Designing a minibinder against a Bacillales protein-tyrosine phosphatase

The surface this binder covers is a cluster of loops, edged by helices, on a protein-tyrosine phosphatase from Bacillales. It mixes small and hydrophobic side chains with accessible backbone and several acidic groups. The binder, 77 residues long, lays two helices across it. All structures and binding outcomes described here come from computation rather than measurement.

Target sequence: MKHVLFVCTGNTCRSPLAEALLLHKNEEEIEVRSAGVYAADGVPPSVETLEVLKEKNISYQETSNLLTKEMIDWADIVLTMTVSHKQAAAAMYPYAADRIYTLHEFALDDKGRDIMDPIGADTDVYRQTAAEIERLMDHAIPKIKSL

Starting binder sequence: GKKSKIKKIKEKLKKIIVKYKSKFHYKLKKEIWADRALLRKVKGTKEGKKVKKRIKILRSMMDEAEEIFVKLILLLA

The predicted pose of the binder on its target:
């Protein structure tokens, strides 16, 4: 059983998409959570995030969580949406730095690439973000299972 | 020791930075979500153009704040 933690800023746009999409793949060996480096607790995902998930017939009923030490300790791997998220999480939890990667870095060895925040844009931009995350997951899943 | 005191101060400052950044980020997010909801009602009008401009400004503020707060956290690493 591998524990995956997705991290973005507020845990309402990108990391809920990542969590929901990975759970939907129904990988028996993988458990998934998400959090935000700078999140308020208990905030529902953006309307656009929920619209994209509904289009994919994915049910998602979680609310936002601030990143905690307990979550970092639970995770076998921490996958951030951006380099800035990686840097902030590693600075806050330096003992875990060797388990913290951006999703692009982990999946494709692309250390400088971010998953851009779709906030403020229409649902089409959120669909593109979801597609980018899905493509990265196809490369990341075998690497997660081999941890 | 002097190093232990500095470590404790850095940890306290990191928590303060996270708290204020989280509040600021959520405040900007609420403004953007309200403007997205409004834009759905006024799309294609003069008011809709003003709402789009405001969303762009708020997004720019979020991006700039992200850069600033990352630099602050790294100074405490």
């Amino acid at each position: 059983m591998k524990h995956v933690l997705f991290v973005c800023t507020g845990n309402t746009c990108r990391s809920p998409l990542a969590e929901a999409l990975l759970l939907h793949k129904n990988e028996e060996e993988i458990e998934v959570r998400s959090a935000g480096v700078y999140a308020a607790d208990g905030v529902p995902p953006s309307v656009e995030t929920l619209e994209v998930l509904k289009e994919k017939n994915i049910s998602y009923q979680e609310t936002s969580n601030l990143l905690t030490k307990e979550m970092i300790d639970w995770a076998d791997i921490v996958l951030t949406m951006t380099v800035s998220h990686k840097q902030a999480a590693a600075a806050m939890y330096p003992y875990a730095a060797d388990r913290i990667y951006t999703l692009h870095e982990f999946a494709l060895d692309d250390k400088g690439r971010d998953i851009m925040d779709p906030i403020g844009a229409d649902t089409d931009v959120y669909r593109q973000t979801a597609a980018e995350i899905e493509r990265l997951m196809d490369h990341a899943i075998p690497k997660i299972k081999s941890l | 020791g002097k190093k232990s005191k500095i470590k404790k101060i850095k940890e306290k400052l990191k928590k303060i930075i996270v708290k204020y950044k989280s509040k600021f980020h959520y405040k900007l997010k609420k403004e953007i979500w309200a403007d997205r909801a409004l834009l759905r009602k006024v799309k294609g009008t003069k008011e809709g153009k003003k709402v789009k401009k405001r969303i762009k400004i708020l997004r720019s503020m979020m991006d700039e704040a992200e850069e600033i707060f990352v630099k602050l956290i790294l100074l405490l690493a």

The first step changes binder Arg40, in helix 1, to Tyr, and the variant is predicted to bind far worse than the start. Arginine forms a salt bridge with target Glu48, whereas the tyrosine variant cannot be placed reliably on the target. Either the lost charge or the added ring could be responsible.

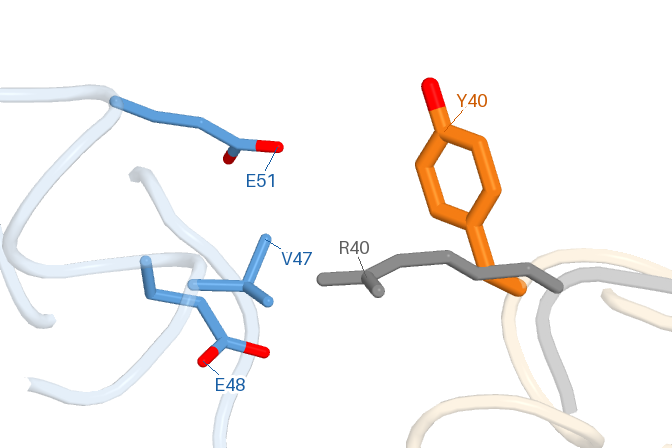
Binder Arg40 (gray) to Tyr (orange), overlaid on the earlier pose, with target Val47, Glu48 and Glu51 in blue. Only one of the repeated predictions is pictured each time, with dashes for its possible hydrogen bonds; the text follows the consensus of the predictions, so the two can differ.

Changing binder Trp33, in helix 1, to Tyr is expected to reduce affinity. Tryptophan rests against target Thr12, Val43 and Ser46. Tyrosine hydrogen-bonds to Thr12, keeps Ser46 and reaches target Ile119, but gives up Val43, suggesting that the broader ring covers these loops better.

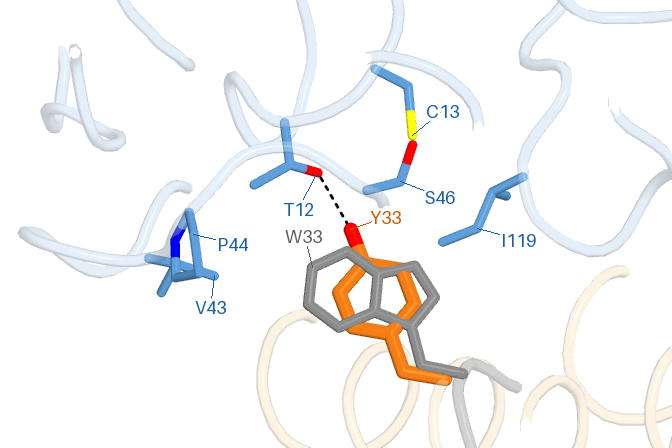
Binder Trp33 to Tyr, with target Thr12, Val43, Ser46 and Ile119.

In helix 2, binder Leu74 to Val gives a better predicted binder and becomes the running best. Leucine lies against target Gln87, while the shorter valine only grazes Gln87 and Ala91. Binder Ala77 now meets target Ala91, and binder Arg40 gains a salt bridge with target Glu51, so less bulk may let the binder settle more favorably.

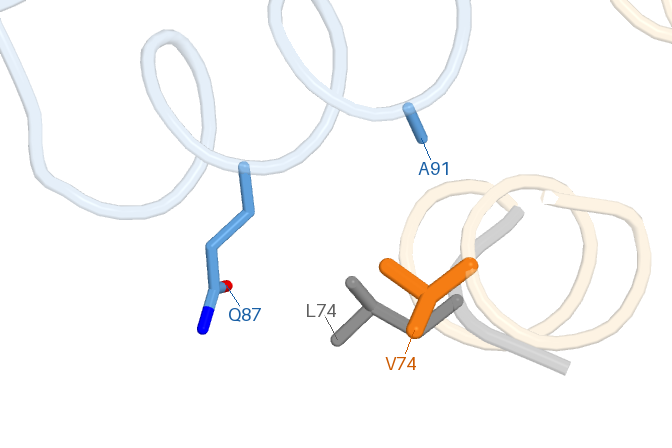
Binder Leu74 to Val, with target Gln87 and Ala91.

Binder Tyr20 to Ile, in helix 1, scores far below the running best. Neither residue has a lasting contact with the target, so contacts do not explain the result. The tyrosine may support the binder's own fold.

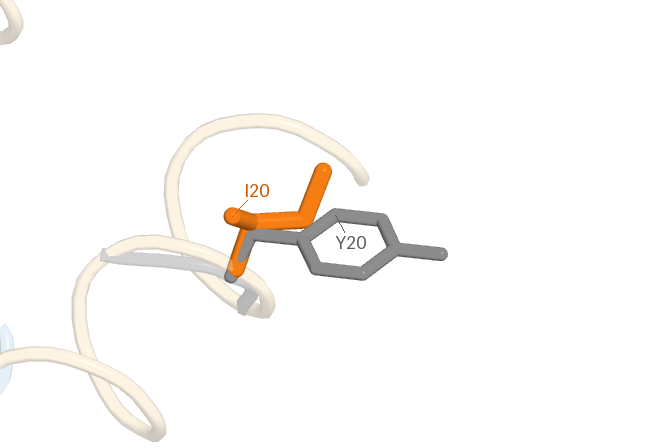
Binder Tyr20 to Ile, with no target residue near enough to draw.

Mutating binder Arg59, in helix 2, to Phe makes a much poorer predicted binder. Arginine lies along target Asp117 and Ile119 and hydrogen-bonds to the backbone of both. Phenylalanine's side chain cannot donate such bonds, which may be why the variant finds no dependable binding position.

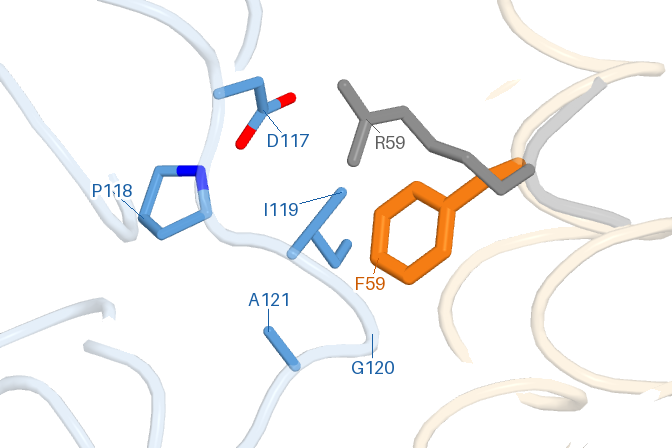
Binder Arg59 to Phe, overlaid on the earlier pose beside target Asp117 through Ala121.

The next step, binder Phe69 to Arg in helix 2, greatly underperforms in silico. Phenylalanine only brushes target Tyr38, yet with arginine the placement of the whole binder becomes uncertain. So light a contact explains little, though a charge may disturb the local packing.

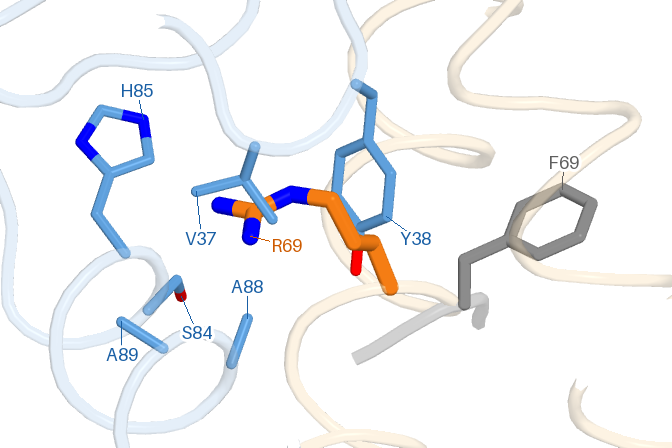
Binder Phe69 to Arg, overlaid on the earlier pose near target Tyr38, Ser84, His85 and Ala88.

With binder Arg36 changed to Gln in helix 1, the design is predicted to bind worse. Arginine forms a salt bridge with target Glu48 and touches Gly120 and Asp122. Glutamine keeps Gly120 and hydrogen-bonds to Glu48 and the backbone of target Ala121, while binder Arg40 loses its bridge to target Glu51. Neutral hydrogen bonds seem an incomplete substitute for positive charge on this acidic patch.

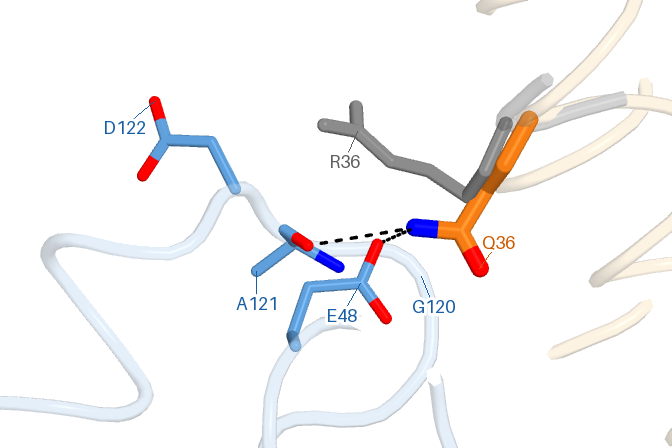
Binder Arg36 to Gln, with target Glu48, Gly120, Ala121 and Asp122.

Binder Trp33 to Tyr, now on the design carrying Val74, scores below the running best. Tyrosine keeps target Ser46 but trades Thr12 and Val43 for Ile119. Binder Arg36 turns its contact with target Asp122 into a salt bridge, while binder Arg40 loses its bridge to target Glu51. The larger ring again appears to fit better.

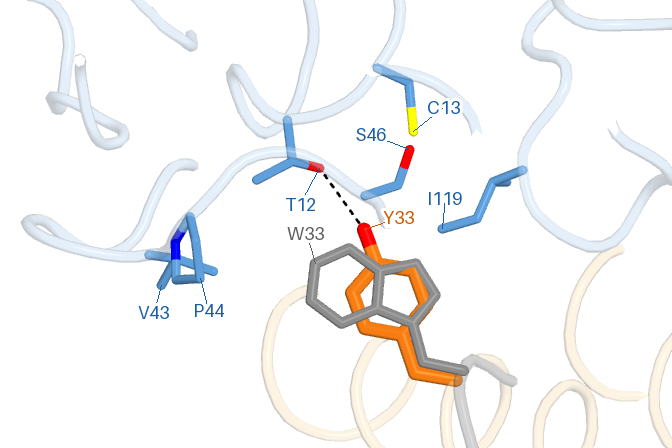
Binder Trp33 to Tyr, among target Thr12, Val43, Ser46 and Ile119.

Changing binder Lys14, early in helix 1, to Glu is expected to reduce affinity sharply. Lysine hydrogen-bonds to the backbone of target Ala91, whereas glutamate, a hydrogen-bond acceptor, just leans on target Met92. Binder Val18 also loses target Tyr38 and Leu66, and binder Ser22 loses its bond to the backbone of target Ala39. The lysine may therefore hold this end of the helix in place.

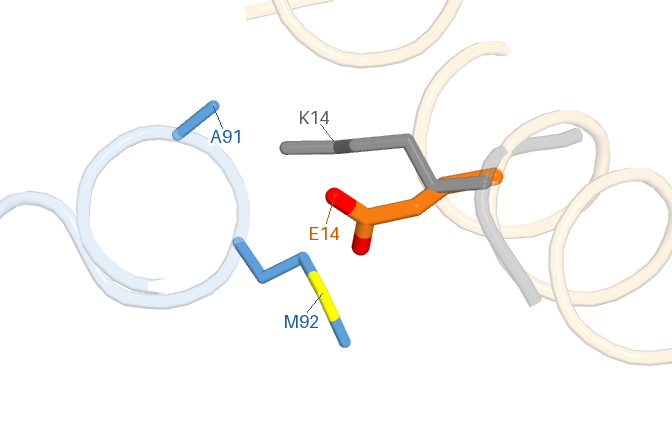
Binder Lys14 to Glu, with target Ala91 and Met92.

Binder Trp33 to Ile yields a far poorer predicted binder. Where tryptophan spans target Thr12, Val43 and Ser46, isoleucine makes no persistent contact. Other contacts shift, with binder Met62 losing target Ile119 and binder Glu66 gaining target Ser84, among others. Hydrophobicity alone seems insufficient here without the reach of a large ring.

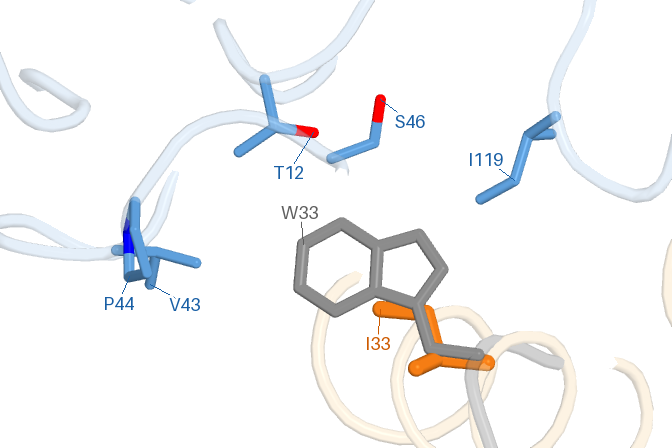
Binder Trp33 to Ile, with target Thr12, Val43, Ser46 and Ile119.

Mutating binder Lys29, in helix 1, to Met is expected to enhance affinity greatly, and the mutation joins Val74 in the running best. Both side chains nestle against target Thr12 and Ile119, but only lysine hydrogen-bonds to Thr12. Burying a charge means stripping away its water, and that bond probably does not repay the cost. Methionine offers similar reach without the charge.

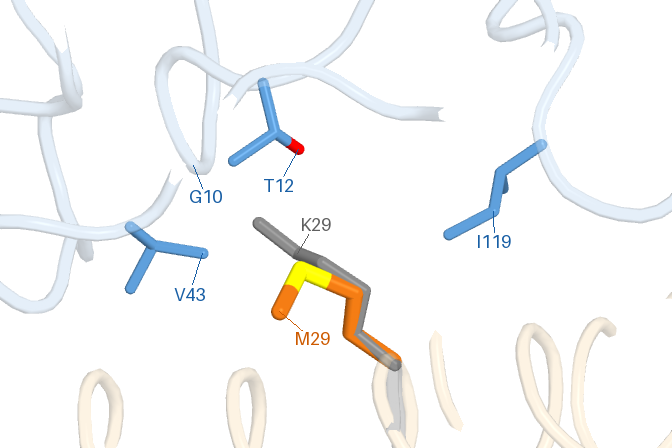
Binder Lys29 to Met, with target Gly10, Thr12, Val43 and Ile119.

Binder Arg40 to Glu leaves predicted binding about the same, so arginine stays. The salt bridge to target Glu48 disappears and glutamate finds no regular partner, while binder Glu66 gains contact with target Thr9. The bridge thus looks dispensable in this design. The earlier tyrosine result may reflect the ring more than the lost charge, although the two mutations have different backgrounds.

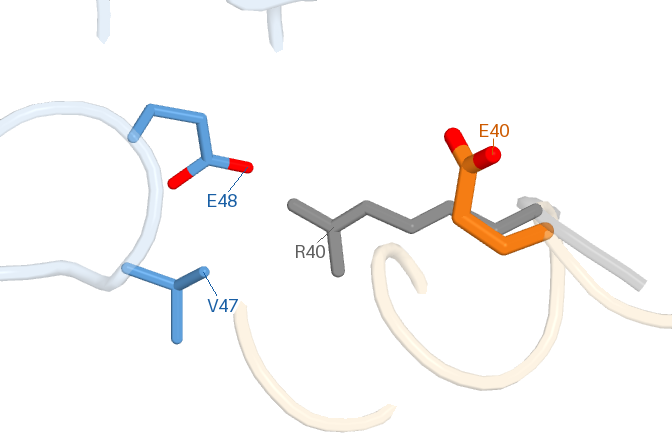
Binder Arg40 to Glu, with target Val47 and Glu48.

When binder Ile32, in helix 1, changes to Glu, the design scores far below the running best. Isoleucine sits against target Ile119, and the glutamate variant has no trustworthy modelled pose. Binder Met29 and Met62 also surround that target residue, so a carboxylate probably disrupts a hydrophobic cluster.

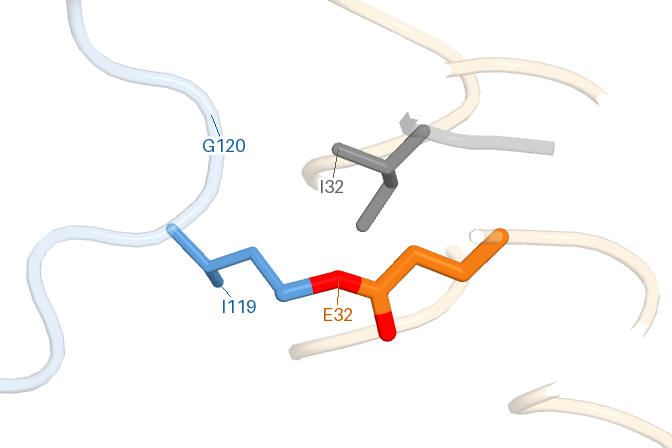
Binder Ile32 to Glu, overlaid on the earlier pose beside target Ile119 and Gly120.

Binder Ile73 to Leu, in helix 2, outperforms the running best in silico and is carried forward. Isoleucine only skims target Tyr38, Ala88, Ala91 and Met92, whereas leucine fits against Tyr38, Ala88 and Met92. Binder Lys14 also gains target Met92, though binder Trp33 loses target Pro45. Isoleucine and leucine are the same size, so the gain likely comes from shape, with leucine branching farther from the backbone.

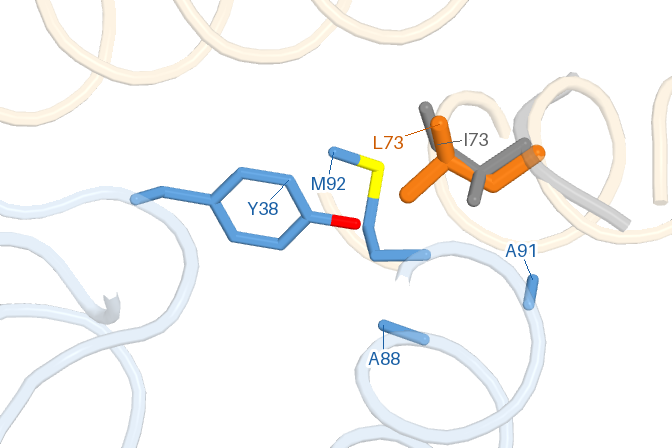
Binder Ile73 to Leu, with target Tyr38, Ala88, Ala91 and Met92.

Changing binder Lys21, in helix 1, to Phe makes little difference to predicted affinity and is not kept. Either side chain lies against target Tyr38. Gains and losses elsewhere may cancel: binder His25, for example, picks up Tyr38 as binder Leu73 lets go of it.

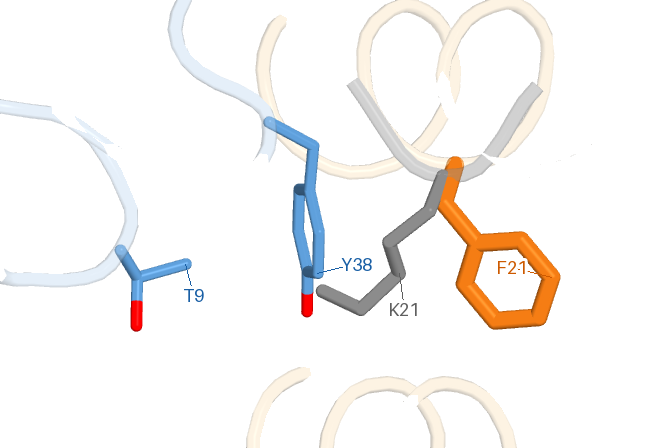
Binder Lys21 to Phe, with target Thr9 and Tyr38.

Binder Phe69 to Trp is predicted to bind worse. Both rings make only glancing contact with target Tyr38. Although helix 1 gains some contacts, binder Glu66 loses its hydrogen bond to target His85, hinting that the extra bulk unsettles helix 2.

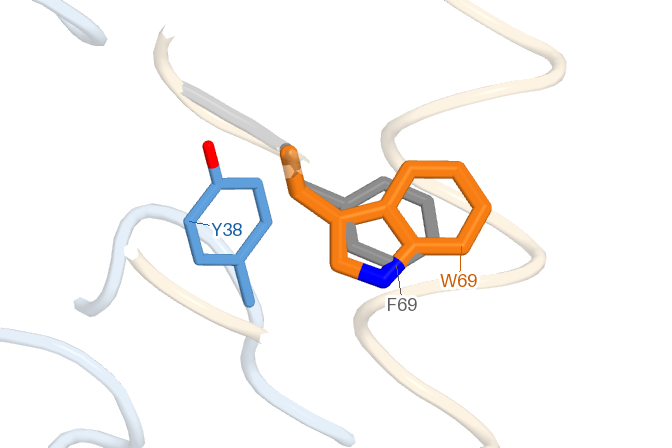
Binder Phe69 to Trp, with target Tyr38.

The best design overall combines Leu74 to Val, Lys29 to Met and Ile73 to Leu. It is predicted to bind far better than the start, and its interface is modelled with confidence.

Final binder sequence: GKKSKIKKIKEKLKKIIVKYKSKFHYKLMKEIWADRALLRKVKGTKEGKKVKKRIKILRSMMDEAEEIFVKLLVLLA

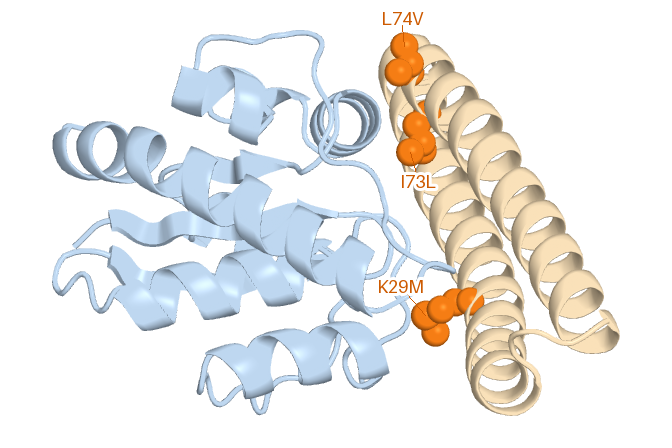
The final complex, with the target pale blue, the binder pale orange, and binder Met29, Leu73 and Val74 as orange spheres.

Against this target, the predictions favor a hydrophobic center, with binder Met29, Ile32 and Met62 around target Ile119 and the broad ring of binder Trp33 across target Thr12, Val43 and Ser46. Around it they favor basic side chains with specific partners: binder Arg59 and Lys14 bonding to target backbone, and binder Arg36 pairing with target Glu48. Near the end of helix 2, they prefer leucine at 73 and the compact valine at 74.

The predictions disfavor charge at binder positions 29 and 32, smaller residues at 33, and the replacements tried for Tyr20 and Phe69, even though those two residues make little or no contact with the target. There is more latitude at binder position 21, which accepts Lys or Phe, and at 40, which accepts Arg or Glu but where Tyr is predicted to be costly.